# Side-chain swaps in a nanobody against 7,8-dihydroneopterin aldolase

Target, 7,8-dihydroneopterin aldolase from Nitriliruptoria: MGAGDRIELVGLRAYGRHGVQPEEHTRGQPFVVDVTLSVDLRGAGASDALRDTVDYGALADRVRAAITDTRFDLIEALAEHVAGLALDEPRVEEASVRVAKPHAPVPADVGEVAVSVTRSRESAS

Starting nanobody (both chains numbered sequentially): QVQLQESGGGLVQPGGSLRLSCAASGSISRILLMGWYRQPPGKQREWVATIFGSGSTLYADSVKGRFAISRDNAKNTVYLQMNDLKPEDTAVYYCNALLGDRFSWGQGTQVTVSS

All structures and binding effects described here were computed, and none was measured.

## 1. Phe52Val/Phe103Tyr

This mutant was expected to hurt binding badly. In the starting nanobody, Phe52 of CDR2 packed against the target's Phe72 and Ala77. Phe103 of CDR3 lay against target Ala83, Gly84, Leu87 and Arg119, with its backbone hydrogen-bonded to those of Ser120 and Glu122. The mutant had no reliable pose, so neither a smaller side chain at 52 nor a hydroxyl at 103 could be singled out.

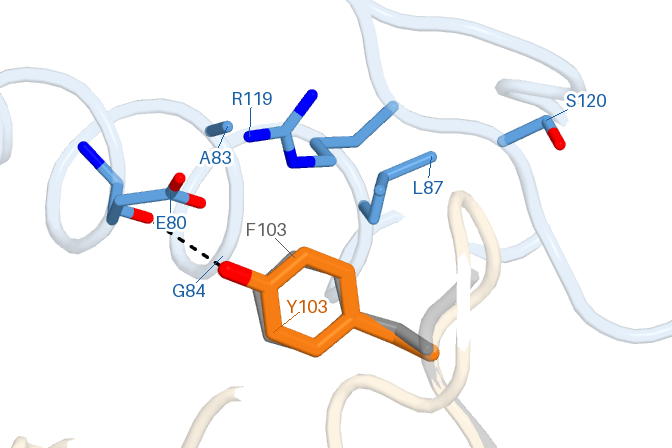
Phe103Tyr near target Glu80, Ala83, Gly84, Leu87 and Arg119, with the old side chain gray, the new one orange and target residues blue. Here and below, any dashes link polar atoms that lie close in one sampled model; the text goes by what most predictions agree on, which may be fewer bonds.

## 2. Leu32Gly

Leu32Gly was expected to help, and this mutant became the running best. Neither leucine nor glycine at this CDR1 position kept steady contact with the target, but the neighboring Leu33 now packed against target Glu80. Glycine allows backbone angles that other residues resist, which may have let the loop settle closer.

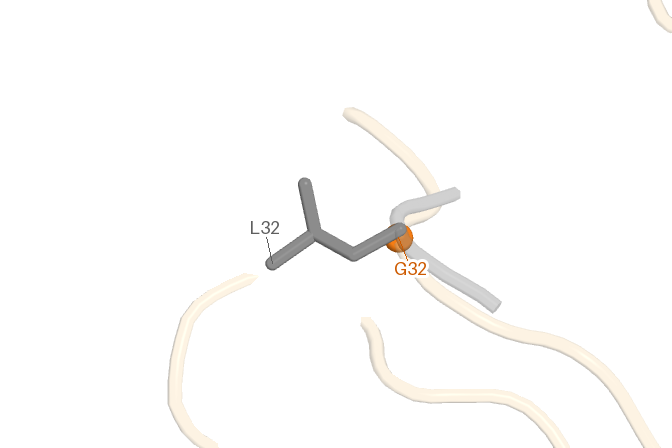
Leu32Gly, with no target residue close enough to draw.

## 3. Asp101Ser/Phe103Tyr

These CDR3 swaps were expected to hurt, so neither was kept. Ser101 preserved the aspartate's backbone hydrogen bond to target Ser120. Tyr103 retained the phenylalanine's contacts and added a hydrogen bond to the backbone of target Glu80, while the binder's Arg102 gained one to the backbone of target Arg121. However, the binder's Leu33 came off Glu80. The extra hydrogen bonds may not have paid for that loss and for burying a hydroxyl.

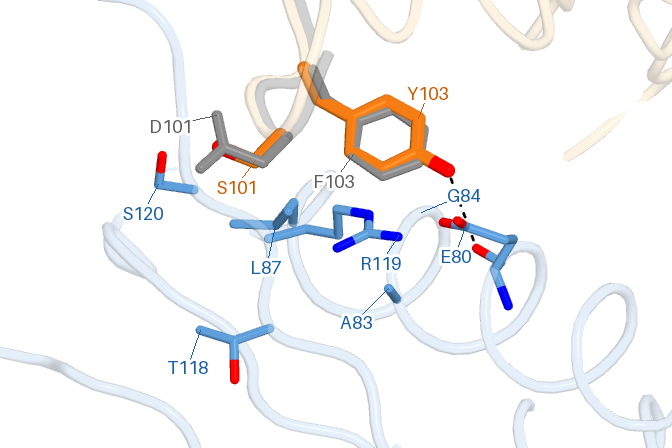
Asp101Ser and Phe103Tyr beside target Glu80, Ala83, Gly84, Leu87, Arg119 and Ser120.

## 4. Asp101Ser/Phe103Leu

With leucine at 103 instead, the pair was expected to hurt severely. The nanobody docked differently: Ser101 lay against the target's Asp61 and Leu103 against its Asp69, and their backbone pairing with the target strand was gone. Since Ser101 had been compatible with the original pose in mutant 3, the likelier cause was that leucine could not stand in for a flat ring.

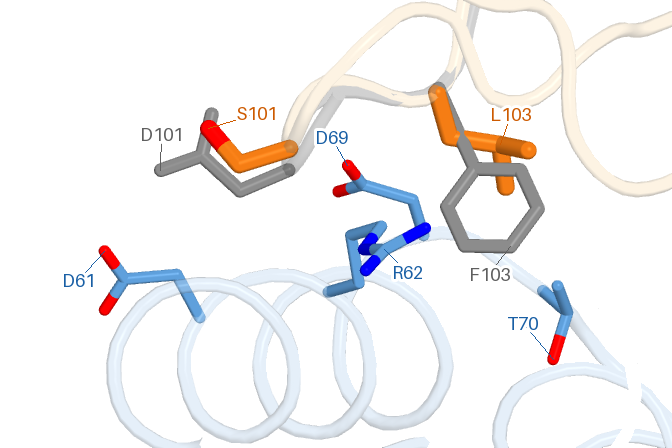
Asp101Ser and Phe103Leu near target Asp61, Arg62, Asp69 and Thr70, with the earlier binder overlaid on this mutant's pose.

## 5. Arg30Ser/Gly53Arg

No real change was expected from this pair, and the running best stayed. Position 30 in CDR1 and position 53 in CDR2 made no lasting target contact before or after, so the arginine that was removed and the one that was added apparently had no partner.

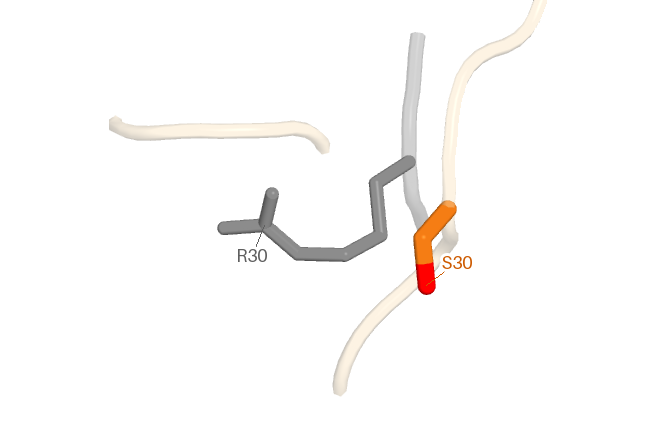
Arg30Ser, with no target residue within drawing range.

## 6. Leu33Met/Arg102Lys

This mutant was also expected to make little difference and was not kept. Met33 in CDR1 reached the target's His81 as well as Glu80, but the binder's Leu58 lost His81. In CDR3, Lys102 still packed against target Glu122 and traded the arginine's salt bridge there for a hydrogen bond to Ser120. Gains and losses seemed to cancel.

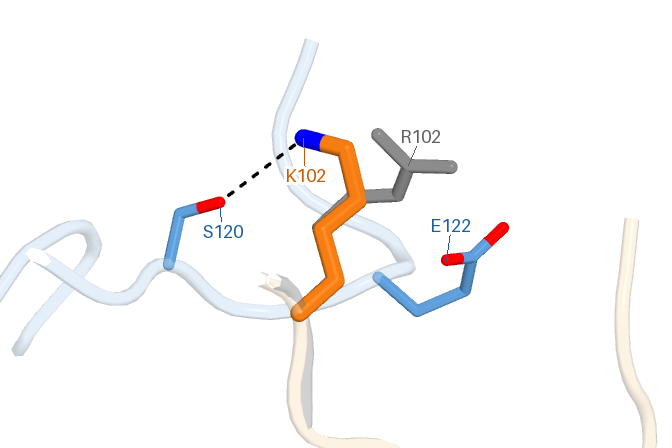
Arg102Lys beside target Ser120 and Glu122.

## 7. Arg30Ser/Leu58Asn

Together these swaps were expected to help, giving a new running best. Ser30 stayed clear of the target. In CDR2, Leu58 had packed against the target's Thr70, Phe72 and His81. Asn58 gave up His81 but hydrogen-bonded to the backbone of Arg71. In the binder's framework, Trp47 gained target Thr70, and Tyr37 gained packing against Leu85 and a hydrogen bond to its backbone.

A short amide suits a loop with exposed backbone groups, making Asn58 the more plausible contributor, although it was never tested alone.

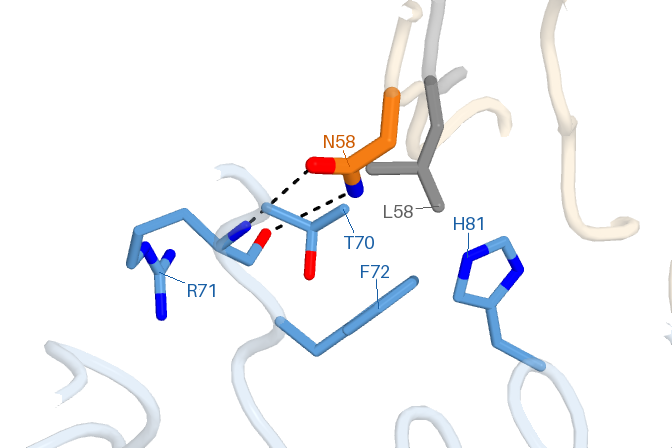
Leu58Asn among target Thr70, Arg71, Phe72 and His81.

## 8. Gly32Leu/Phe103Tyr

Restoring Leu32 alongside Tyr103 was expected to hurt, and both swaps were dropped. Leu32 remained out of contact, and Tyr103 again added a hydrogen bond to the target's Glu80 backbone. The binder's Leu33 lost Glu80, and its framework Gln44 lost a hydrogen bond to target Arg62. Either swap could have displaced Leu33, since that contact had been absent with Leu32 at the start and with Tyr103 in mutant 3.

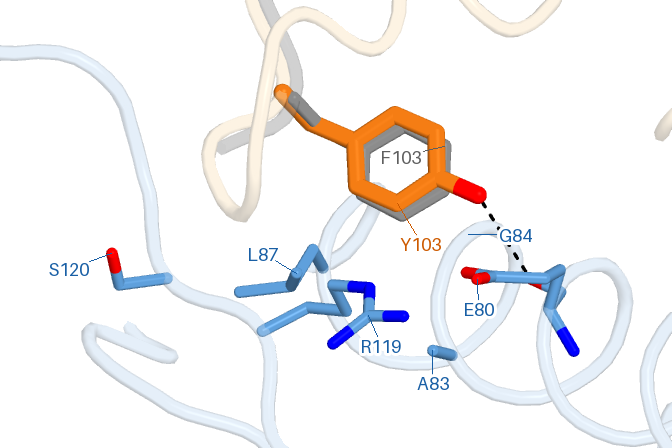
Phe103Tyr with target Glu80, Ala83, Gly84, Leu87, Arg119 and Ser120.

## 9. Phe52Tyr/Phe103Tyr

The double tyrosine mutant was expected to hurt. Tyr52 held the target's Phe72 but lost Ala77. Tyr103 hydrogen-bonded to the side chain and backbone of target Glu80 but lost Ala83. The binder's Tyr37 also let go of target Leu85, and its Gln44 of Arg62. The hydroxyls may have shifted the nanobody enough to loosen contacts farther away.

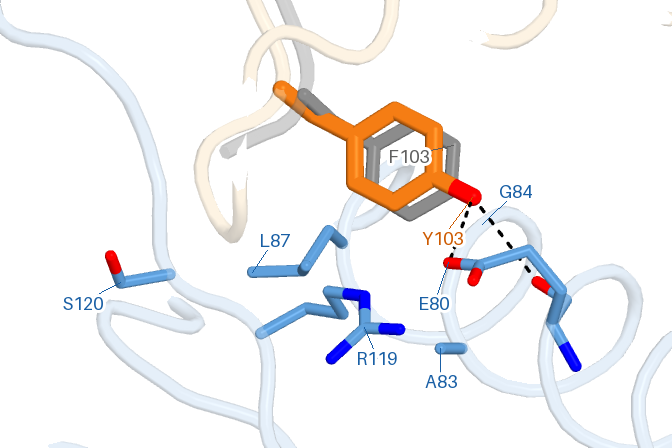
Phe103Tyr next to target Glu80, Ala83, Gly84, Leu87 and Arg119.

## 10. Leu33Asp/Phe52Trp

Here the swaps were expected to hurt a great deal, and no trustworthy pose emerged. Leu33 had rested on the target's Glu80, so aspartate would have brought like charges together. Tryptophan may also have been too bulky for Phe52's place against target Phe72 and Ala77. The two effects could not be separated.

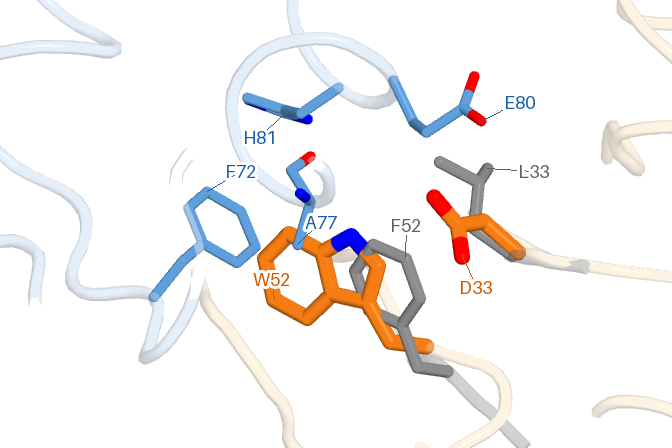
Leu33Asp and Phe52Trp near target Phe72, Ala77, Glu80 and His81, overlaid on the earlier design's pose.

## 11. Thr50Ile/Asp101Ser

This pair was expected to help, and both swaps entered the running best. Thr50 in CDR2 had only grazed the target's His81, whereas Ile50 packed against His81 and Phe72. Isoleucine keeps threonine's branched shape while offering more hydrocarbon to those rings. Ser101 retained the backbone hydrogen bond to target Ser120. The new packing pointed to Ile50, but neither swap was isolated.

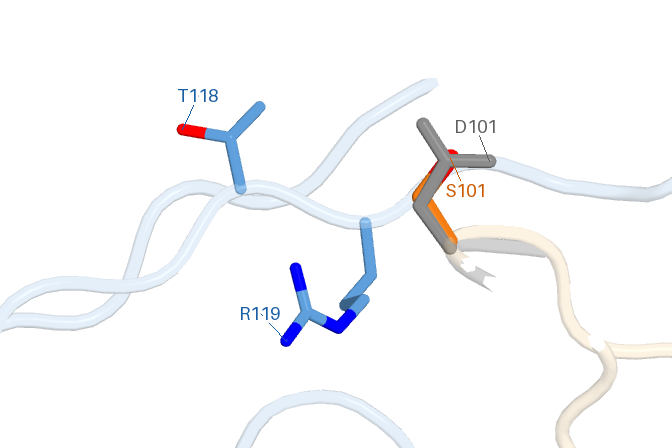
Asp101Ser beside target Thr118 and Arg119.

## 12. Phe52Tyr

On its own, Phe52Tyr was expected to neither help nor hurt, so phenylalanine stayed. The ring still packed against the target's Phe72 and Ala77, and the hydroxyl hydrogen-bonded to the Ala77 backbone, perhaps just repaying the cost of shedding water. This suggested that Tyr103 had been the greater problem in mutant 9, although the background had since changed.

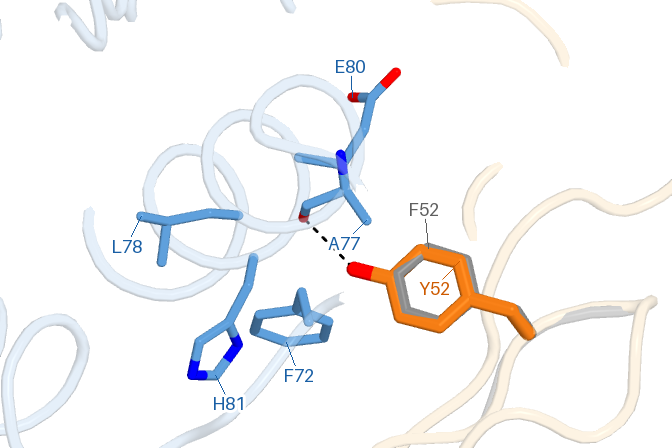
Phe52Tyr among target Phe72, Ala77, Leu78, Glu80 and His81.

## 13. Asn58Pro/Ser104Pro

The two prolines were expected to hurt heavily, and the model could not place the nanobody with confidence. Pro58 lacked the amide that had suited the target's Thr70 to Phe72 loop. Ser104 in CDR3 had packed against target Glu122, right beside the backbone pairing of the binder's Phe103. Proline has a constrained backbone and no NH to donate, so it could have distorted either segment.

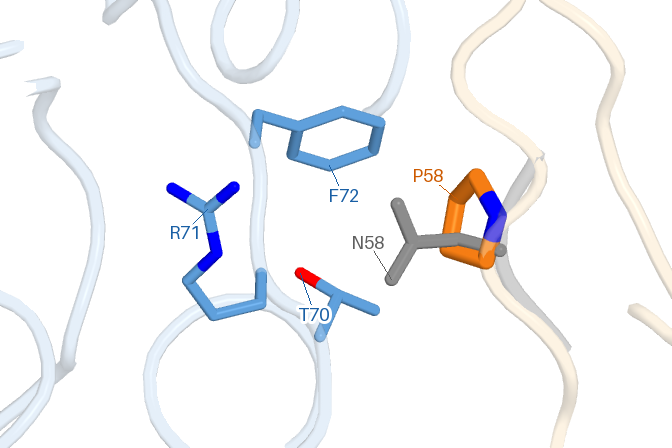
Asn58Pro near target Thr70, Arg71 and Phe72, overlaid on the earlier design's pose.

## 14. Phe52Tyr/Leu98Asn

This mutant was expected to hurt sharply and gave no dependable pose. Tyr52 alone had been neutral on the same running best, which implicated Leu98Asn. Yet Leu98 in CDR3 had only brushed the target's Glu80 and Arg119, too little to explain the result. It may instead have supported the loop's shape.

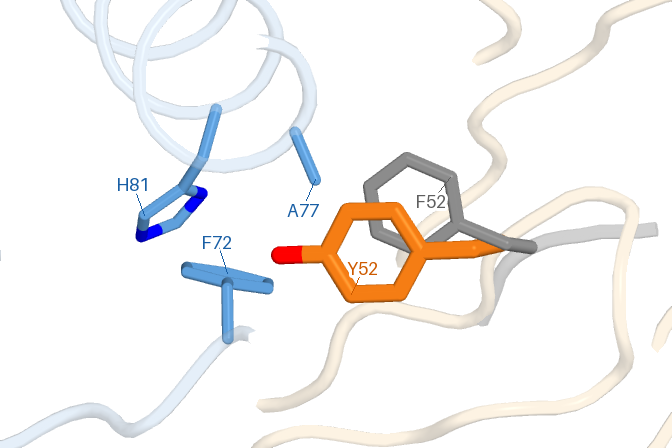
Phe52Tyr near target Phe72, Ala77 and His81, overlaid on the earlier design's pose.

## 15. Phe103Thr

This single swap was expected to hurt badly, leaving no credible pose. Phe103 had spanned the target's helix at Ala83, Gly84 and Leu87 and its strand at Arg119. Small alanine and glycine residues leave room on a helix face for a ring, and threonine was probably too short and polar to fill it. Its backbone could in principle have made the same hydrogen bonds, so these seemed insufficient without the packing.

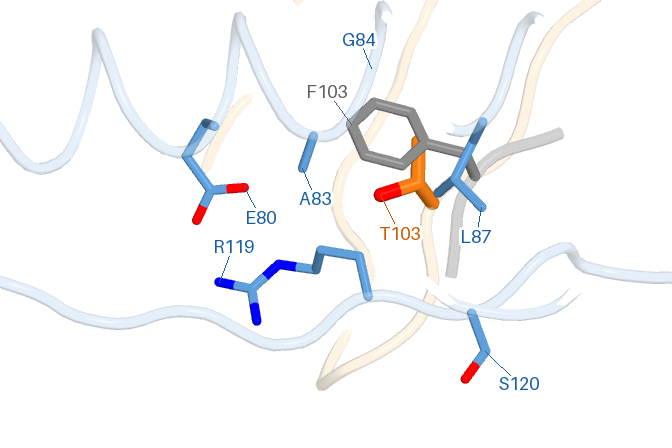
Phe103Thr with target Glu80, Ala83, Gly84, Leu87, Arg119 and Ser120.

## 16. Asn58Gln/Phe103Gln

Two glutamines were expected to hurt severely, again without a reliable pose. Gln103 offered a flexible polar chain to the largely nonpolar patch around target Gly84 and Leu87, and given mutant 15, losing the ring could have been enough. Whether the longer amide at 58 could still reach the target's Arg71 backbone remained unknown.

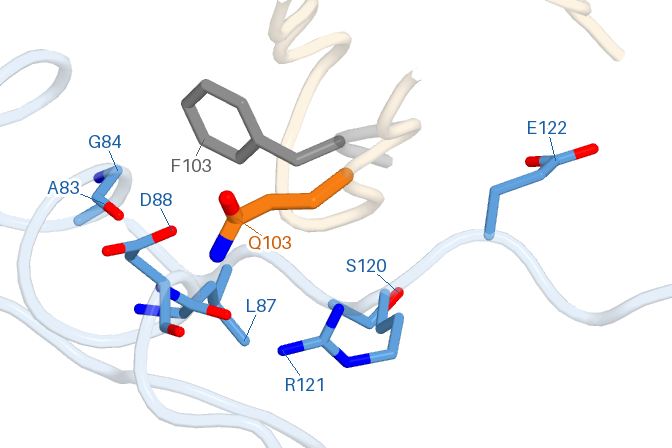
Phe103Gln near target Ala83, Gly84, Leu87, Asp88 and Ser120, overlaid on the earlier design's pose.

## 17. Tyr59Met/Ser101Arg

Binding was expected to stay about the same, and the swaps were not kept. Tyr59 in CDR2 had made only glancing contact with the target's Asp69, and Met59 made no steady contact. Arg101 brought a like charge near target Arg119 but kept the backbone hydrogen bond to Ser120. Aspartate, serine and arginine had all made that bond, suggesting that this position worked mainly through its backbone.

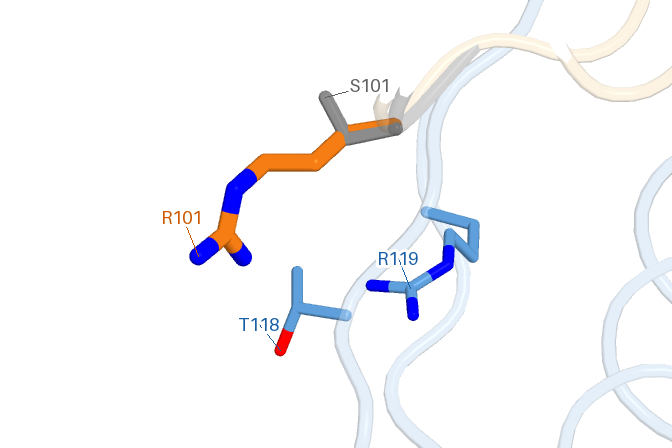
Ser101Arg beside target Thr118 and Arg119.

## 18. Phe52Gly/Asn58Glu

These CDR2 swaps were expected to hurt greatly, and no convincing pose was found. Gly52 removed the ring that had covered the target's Phe72 and Ala77. Glu58 replaced the amide beside target Arg71 with a longer, charged group unable to donate a hydrogen bond. Either change could have undermined this side of the interface.

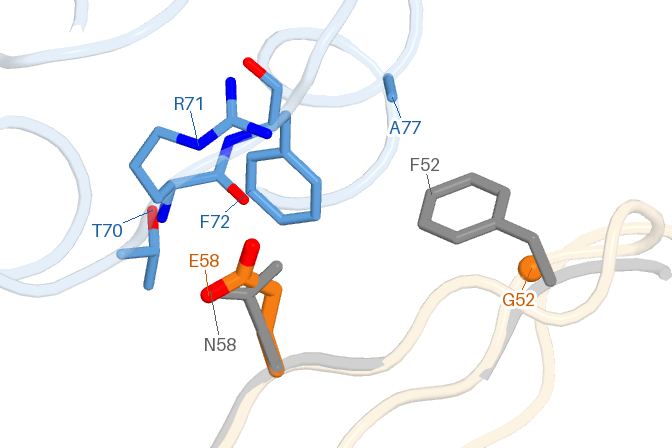
Phe52Gly and Asn58Glu near target Thr70, Arg71, Phe72 and Ala77, overlaid on the earlier design's pose.

## The best design and what this target wants

Mutant 11 was the best overall, carrying Arg30Ser/Leu32Gly/Thr50Ile/Leu58Asn/Asp101Ser. It had a confidently modelled interface and was predicted to bind far better than the starting nanobody.

Final sequence: QVQLQESGGGLVQPGGSLRLSCAASGSISSIGLMGWYRQPPGKQREWVAIIFGSGSTNYADSVKGRFAISRDNAKNTVYLQMNDLKPEDTAVYYCNALLGSRFSWGQGTQVTVSS

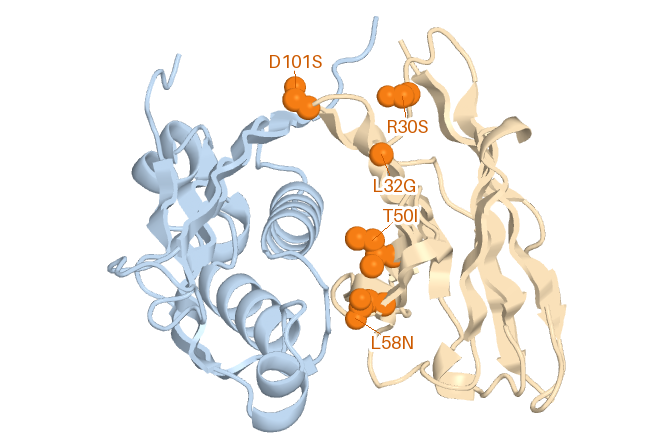
The final complex, with the target pale blue, the binder pale orange and side chains that differ from the start as orange spheres.

In CDR3, the predictions favored phenylalanine at 103, lying over the target's Ala83, Gly84, Leu87 and Arg119, with the backbones of binder residues 101 and 103 paired to the target around Ser120. Every mutant that replaced Phe103 fared worse, even when tyrosine added hydrogen bonds. Side chains at 101 and 102 appeared more forgiving.

Around the target's Phe72, the predictions favored phenylalanine or tyrosine at binder position 52, hydrophobic isoleucine at 50, and asparagine at 58 for the Arg71 backbone. In CDR1, they favored glycine at 32 and leucine or methionine at 33, against target Glu80. The framework also carried part of the modelled interface, though it was never varied: the binder's Tyr37, Arg45, Trp47 and Trp105 lined the target helix from His81 to Asp88, with Arg45 forming a salt bridge to Asp88.

The clearest things to avoid were losing the ring at 103 and putting asparagine in place of Leu98. With less certainty, because those swaps came in pairs, the predictions also disfavored much smaller or larger residues at 52, acidic residues at 33 or 58, and proline at 58 or 104.